# Engineering a nanobody against a type IV pilus biogenesis protein

The starting design is a 121-residue nanobody directed at a type IV pilus biogenesis protein from Rhodobacterales, whose sequence here may represent a single domain. All structures and binding outcomes are computed by a model, not measured.

Target sequence: MATPEATPDNVAALATQQIPPQGHDPVLIGTFGPDTDARALLRLPSGRIERVASGDRLAGMQITAIAPGLLHAIRRGQSVTLTIPGE

Starting nanobody: EVQLVESGGGLVQPGGSLRLSCAASGRTSSIIEAGWFRQAPGKGRELVASILTRVDYSYYPDSVEGRFTISRDNAKRMVYLQMNSLRAEDTAVYYCAAKGRGSGGAYWAYWGQGTQVTVSS

Modelled complex:
């Protein structure tokens, strides 16, 4: 019984709280779903976590593509390309 | 330490076409996105096309969509910009740029020195 079965949830929450201070760009945490309907999980500069799909608008970004481990968006004419940290 | 070198610029008449090339060398395996920017006199640089290196996705702003096409040849480490139906307002210095994995979301870490495109009668 030494294995902390709640550790994944607690570690995720603690890791989220211990992530370095947010800059101005969201952080791509994960991607999921089939290629034709891919979704992404973004951590916003505010600390909130949001789920997005291609076509969504979020944090001044128009989400344009989501692929495994990658998200592309346009913000004020700028290409924003996010990959999962540590990849 | 990626180097980018553009070529293919020149003088062309309105309605004409040019193909720009960008040769990449160095640690190109870290590149996740390549793109073309342009800068007209007295204006800021603006993105005119970008292409992801690992998935089949390209982006164009409205001002060039349908006229410009970005493509890549990963084996040759080349990125191209085909420019058709050129207009006087397309006159600018065109820059090849690239994002590396560690460059952040919007940051273009690598730039070429630019190639002049002039669209004039």

Residues are numbered sequentially along each chain, without an antibody numbering scheme.

The binder sits against the target's strands using all three complementarity-determining regions (CDRs). From CDR1, Ile32 rests on target Thr81, and Glu33 hydrogen-bonds to target Ser79 and Thr81. From CDR2, Leu52, Val55 and Tyr59 meet target His72, Ala67 and Ile74, respectively, while Tyr57 lies against target Thr64, Ala65 and His72. From CDR3, Lys99 hydrogen-bonds to target Ser79 and Thr81, Arg101 reaches target Glu87, and Gly105 forms a main-chain hydrogen bond with target Thr81.

Each variant is built from and compared with the reference, the best design so far.

## 1. E33G

Benchmarked against the reference, the E33G variant ranks far lower for predicted binding. The binder's Glu33 carboxylate can accept hydrogen bonds from the hydroxyls of target Ser79 and Thr81, whereas glycine has no side chain to offer. The model cannot place the variant reliably, which suggests that these bonds help anchor the complex.

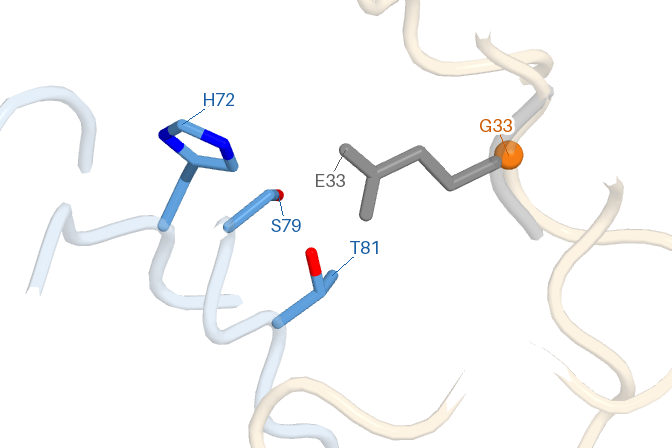
E33G near target His72, Ser79 and Thr81, with the variant laid onto the earlier pose (in close-ups, the old side chain is gray, the new one orange and target residues blue). Here and below, any dashes link polar atoms that lie close in one sampled model; the discussion ignores those that don't recur across predictions.

## 2. S50Y

Per the model, S50Y probably impairs recognition of the target. The binder's Ser50, in CDR2, only grazes target His72 and Ser79, and with tyrosine there the binding geometry becomes uncertain. A plausible inference is that the space accommodates a small side chain but not an aromatic ring.

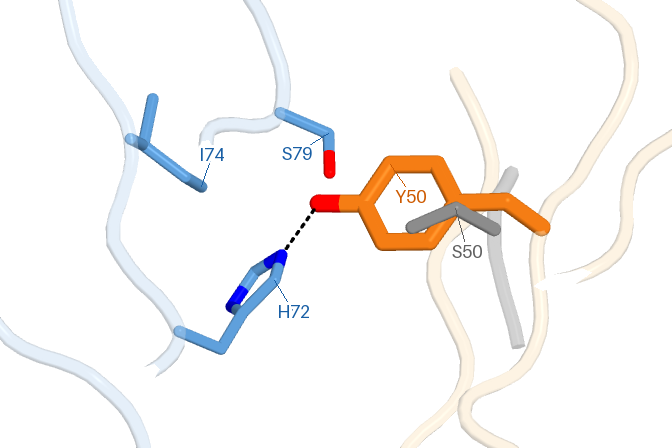
S50Y with target His72, Ile74 and Ser79.

## 3. G104H

Carrying G104H, the binder is predicted to be essentially unchanged in binding. Gly104, in CDR3, has no persistent partner on the target. Histidine reaches target Gln22, but the binder's Arg101 no longer lies against target Glu87. The gain and loss may cancel, or both may matter little. The reference is retained.

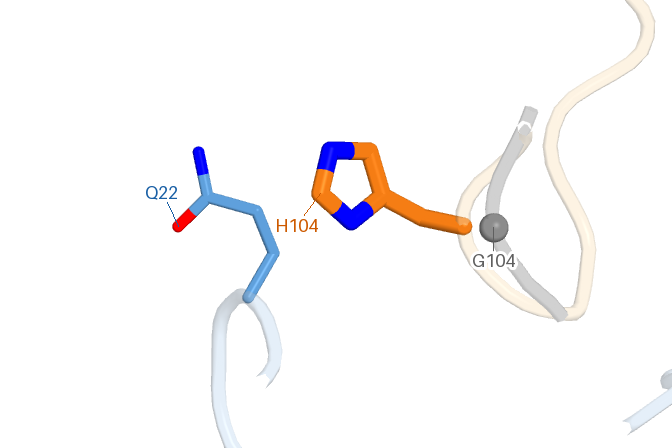
G104H with target Gln22.

## 4. E33Q and W108Y

The E33Q/W108Y variant's predicted affinity decreases sharply, and no dependable pose emerges. Glutamine keeps the length of the binder's Glu33 but removes the charge from its hydrogen bonds to target Ser79 and Thr81. Tyrosine shrinks the ring of CDR3 Trp108, which brushes target Ser79. Either change, or both, could be responsible.

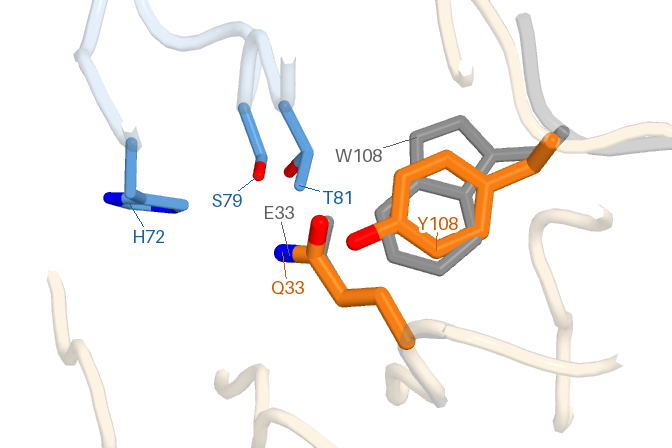
E33Q and W108Y near target His72, Ser79 and Thr81, with the variant laid onto the earlier pose.

## 5. Y57H

The Y57H variant ranks far above the reference for predicted binding and replaces it. Like tyrosine, the binder's new histidine hydrogen-bonds to target Thr64 and lies against target Thr64, Ala65 and His72. The difference appears nearby, where the binder's Glu33 gains a hydrogen bond to target His72. The smaller ring may let the surfaces settle into a better polar arrangement while preserving the original contacts.

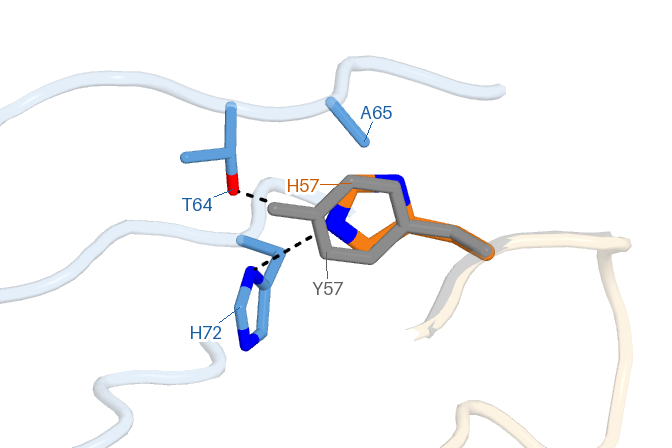
Y57H with target Thr64, Ala65 and His72, with the old binder laid onto the new pose.

## 6. L52M

According to the model, L52M probably weakens recognition severely. The binder's Leu52 sits against target His72, while methionine contacts target Leu70 instead. Both side chains are hydrophobic, but leucine is branched and methionine is longer and more flexible. The result suggests that covering target His72 is worth more than reaching a neighboring nonpolar residue.

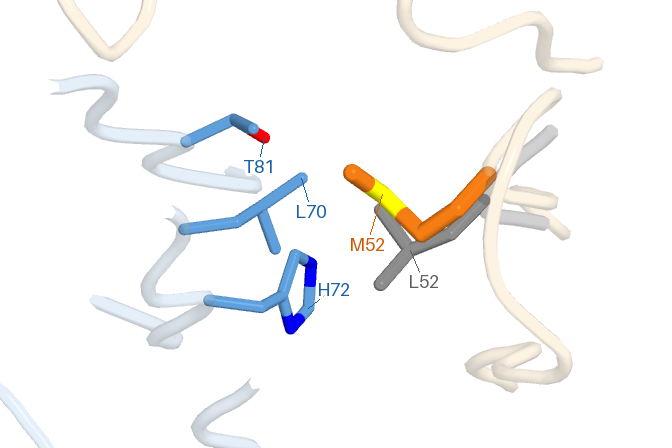
L52M with target Leu70, His72 and Thr81.

## 7. Y107I

With Y107I, the binder is expected to bind about as well as the reference, which stays in place. Neither tyrosine nor isoleucine at this CDR3 position keeps a lasting contact with the target. Belonging to a binding loop does not necessarily put a side chain in the interface.

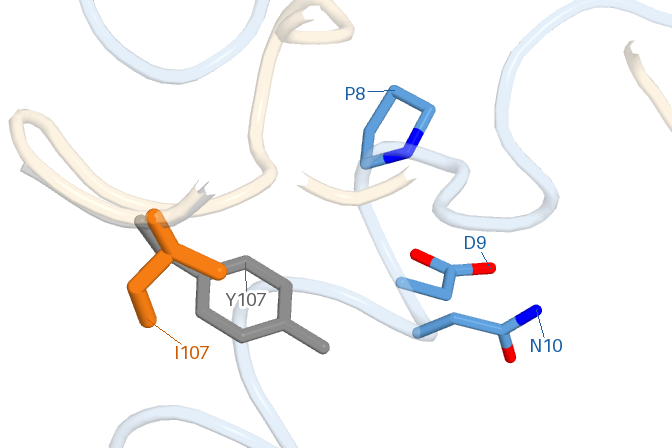
Y107I with target Pro8, Asp9 and Asn10.

## 8. Y59W

The Y59W variant's predicted affinity increases, and it becomes the reference, retaining Y57H. The binder's old and new rings both rest on target Ile74. Tryptophan offers a broader nonpolar face, so it probably covers this hydrophobic side chain more fully. An existing contact can improve without acquiring a new partner.

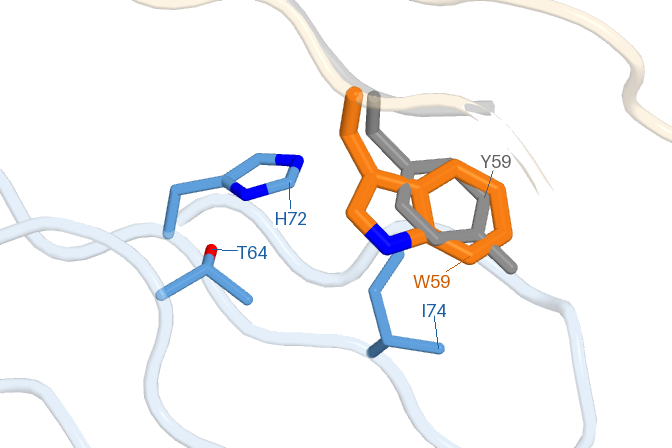
Y59W with target Thr64, His72 and Ile74.

## 9. G105T

Benchmarked against the reference, the G105T variant ranks lower for computed binding. The binder's threonine keeps the main-chain hydrogen bond to target Thr81, adds a hydrogen bond to target Asp25, and touches both Asp25 and target Leu82. These contacts do not explain the decline. One possibility is that the loop needs a backbone conformation that glycine adopts more easily than a β-branched residue.

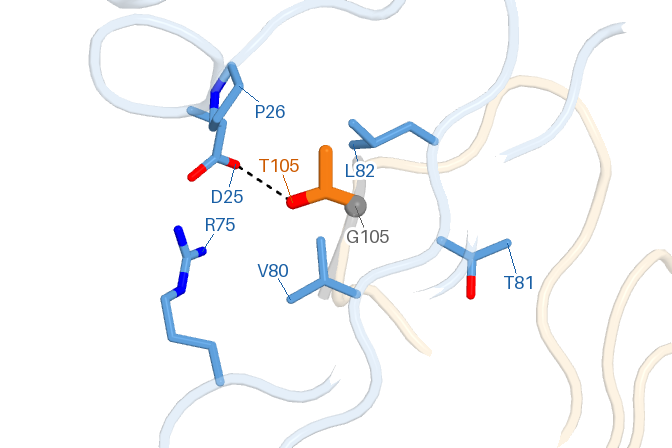
G105T with target Asp25, Pro26, Arg75, Val80, Thr81 and Leu82.

## 10. H57N

Per the model, H57N probably impairs recognition. The binder's asparagine retains contact with target Ala65 but loses the hydrogen bond to target Thr64 and the packing against Thr64 and target His72. Since tyrosine and histidine both span this patch, the position appears to need a ring, with the compact imidazole fitting best.

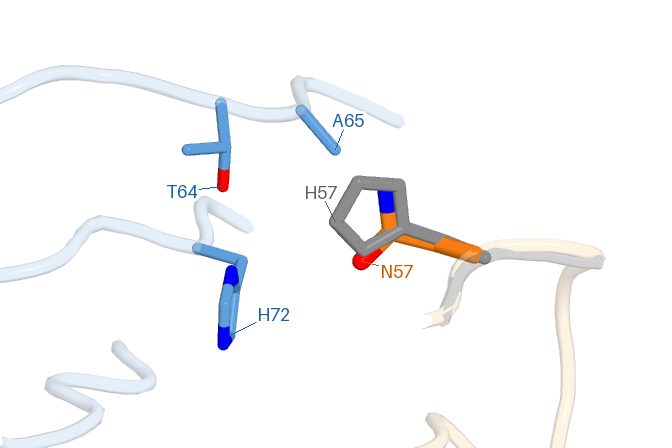
H57N with target Thr64, Ala65 and His72, with the old binder laid onto the new pose.

## 11. S50H

Carrying S50H, the binder is greatly impaired in predicted binding. Where serine only skims the surface, histidine presses against target His72 and hydrogen-bonds to it. Meanwhile, the binder's Glu33 loses its bond to that residue, and the binder's His57 loses its packing there. The added ring seems to displace more valuable interactions, consistent with the crowding inferred for tyrosine.

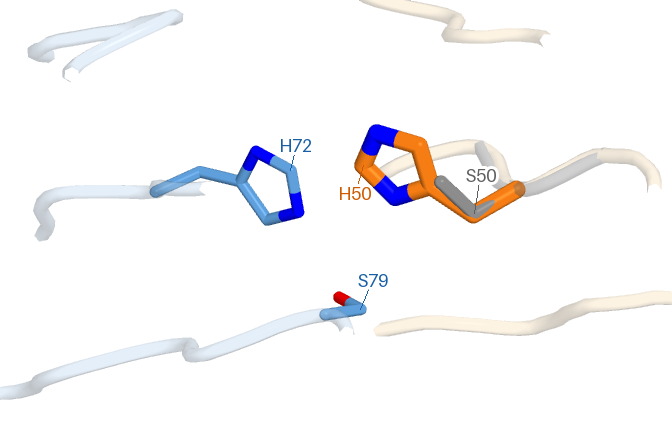
S50H with target His72 and Ser79, with the old binder laid onto the new pose.

## 12. S50R and A106I

The S50R/A106I variant's computed affinity falls steeply, and its placement on the target is unresolved. Both changes enlarge small binder residues: Ser50 lies near target His72 and Ser79, and CDR3 Ala106 lightly touches target Ser79 and Val80. Crowding by arginine would fit the earlier results at position 50, but its effect cannot be separated from that of isoleucine.

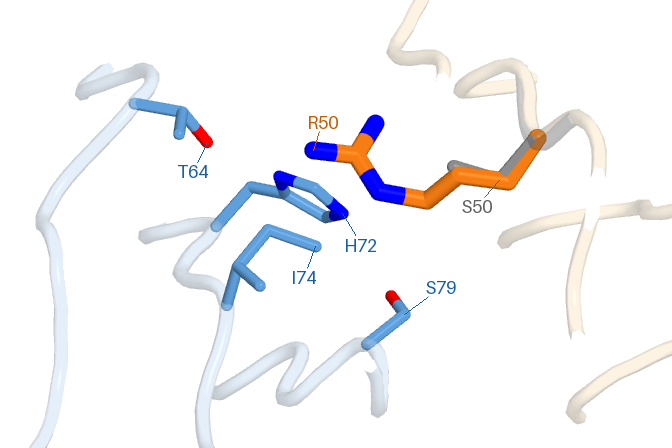
S50R near target Thr64, His72, Ile74 and Ser79, with the variant laid onto the earlier pose.

## 13. S50T and G104P

The S50T/G104P variant ranks higher for predicted binding and becomes the reference, carrying Y57H and Y59W with it. The binder's Thr50 keeps serine's light contact with target His72 and Ser79, while its Pro104 just reaches target Asp25. Such marginal contacts explain little. Threonine's extra methyl group may fill a small gap, or proline may stiffen CDR3 favorably, but neither change is tested alone.

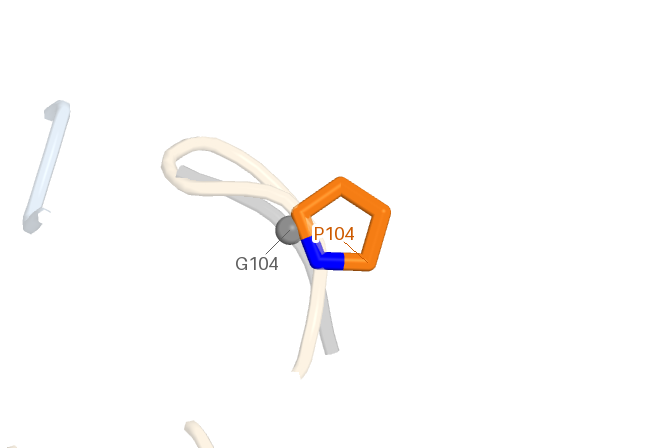
G104P, with no target residue close enough to be drawn.

## 14. W108N

The model indicates that W108N probably damages recognition severely. The binder's Trp108 only brushes target Ser79, yet its replacement repositions the nanobody, leaving asparagine near target Gln17 and Gln18. Binder Arg101 gains contact with target Thr83, and binder Pro104 with target Pro85 and Gly86.

In exchange, binder His57 loses its packing with target His72, binder Lys99 its packing with target Ser79, and binder Gly105 its main-chain bond to target Thr81. The large tryptophan ring may therefore support the CDR3 conformation on which other contacts depend.

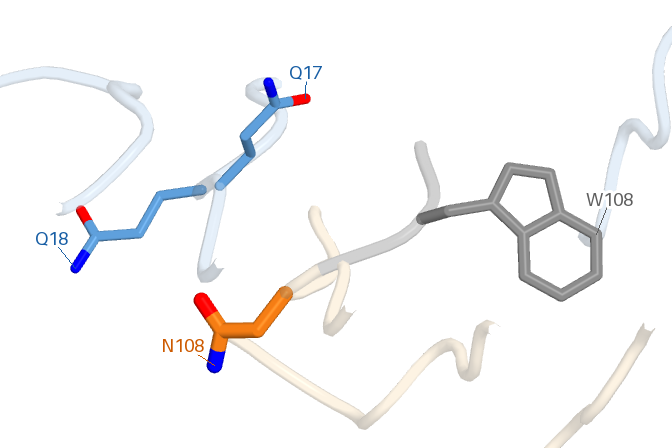
W108N with target Gln17 and Gln18, with the old binder laid onto the new pose.

## 15. K99T

Carrying K99T, the binder is predicted to bind far more weakly than the reference. Its Lys99 lies along target Ser79 and hydrogen-bonds to that residue's backbone and side chain, as well as to target Thr81. Threonine sustains none of these contacts, and the binder moves. Although polar, it is probably too short to replace a lysine that delivers its amino group to the strand.

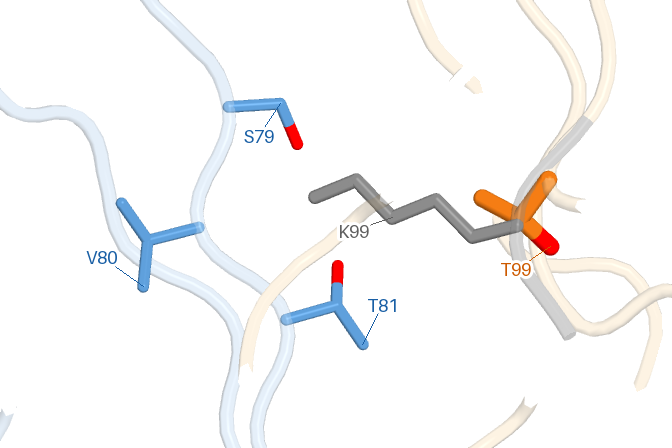
K99T with target Ser79, Val80 and Thr81.

## 16. I32Y

The I32Y variant's modelled affinity decreases. In the current reference, the binder's Ile32 only lightly touches target Thr81 and Thr83. Tyrosine makes firmer contact with Thr81, but the nanobody is displaced and its Lys99 no longer lies along target Ser79. The extra bulk seems to buy local contact at the expense of the overall fit.

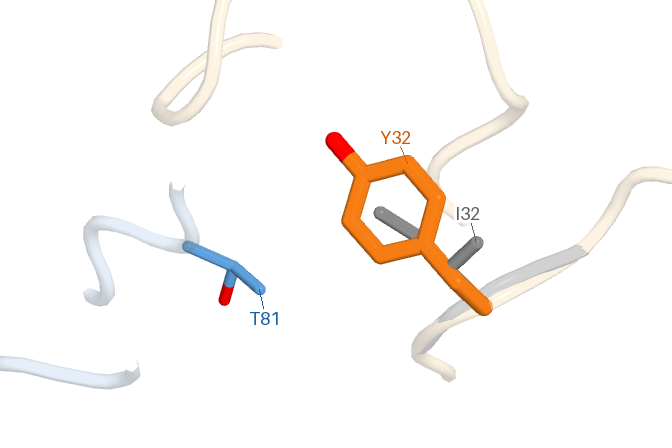
I32Y with target Thr81, with the old binder laid onto the new pose.

## 17. E33D and G105S

Benchmarked against the reference, the E33D/G105S variant ranks far lower for predicted binding. The binder's Asp33 keeps the negative charge and still engages target Thr81, but the shorter side chain loses the hydrogen bond to target Ser79. Its Ser105 retains the main-chain bond to target Thr81 and adds a bond to target Asp25, as threonine does. Earlier variants show that both positions are sensitive, so the loss cannot be assigned to either.

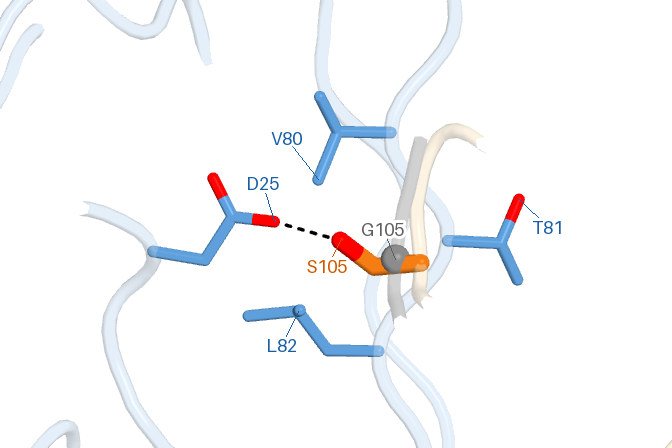
G105S with target Asp25, Val80, Thr81 and Leu82.

## The final design

The best design overall is variant 13, which combines S50T, Y57H, Y59W and G104P and ranks far above the start for predicted binding.

Final nanobody: EVQLVESGGGLVQPGGSLRLSCAASGRTSSIIEAGWFRQAPGKGRELVATILTRVDHSWYPDSVEGRFTISRDNAKRMVYLQMNSLRAEDTAVYYCAAKGRGSPGAYWAYWGQGTQVTVSS

Its interface is modelled with confidence. The binder's Glu33, Lys99 and Gly105 hold the target's Ser79–Thr81 segment, and framework Leu47 also rests against target Ser79. Binder Leu52 covers target His72, and Trp59 covers target Ile74. In this final structure, the hydrogen bond to target His72 comes from binder His57, which also bonds to target Thr64.

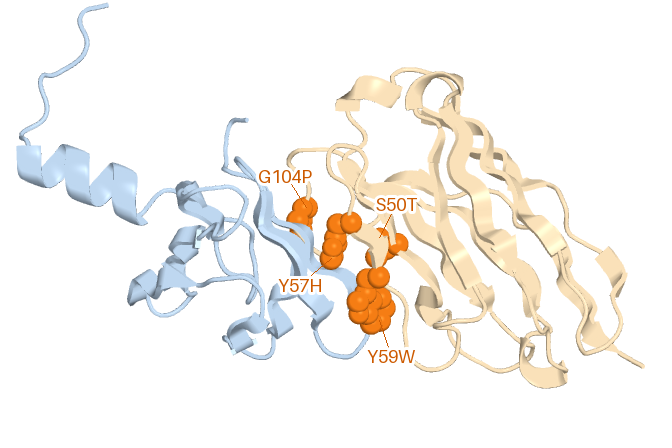
The final complex, with the target in pale blue, the binder in pale orange and side chains that differ from the start as orange spheres.

## What this target wants from a binder

At target Ser79 and Thr81, the predictions favor long, charged hydrogen-bonding side chains, supplied by the binder's Glu33 and Lys99, together with a main-chain bond from its Gly105. Across target Thr64, Ala65, His72 and Ile74, they favor closely fitted shapes on the binder: a compact polar ring at 57, branched leucine at 52 and a broad aromatic face at 59.

Elsewhere on the binder, the predictions favor a small residue at 50 and tryptophan at 108, despite their slight direct contact. Positions 104 and 107 appear more tolerant, and Pro104 is favored only as tested, together with Thr50.

The changes to avoid are shortening the binder's polar anchors, replacing Trp108 with a small polar residue, and adding bulk at 32, 50 or 105. In these predictions, a new contact is often a poor trade when it disturbs the existing hold on target His72, Ser79 and Thr81.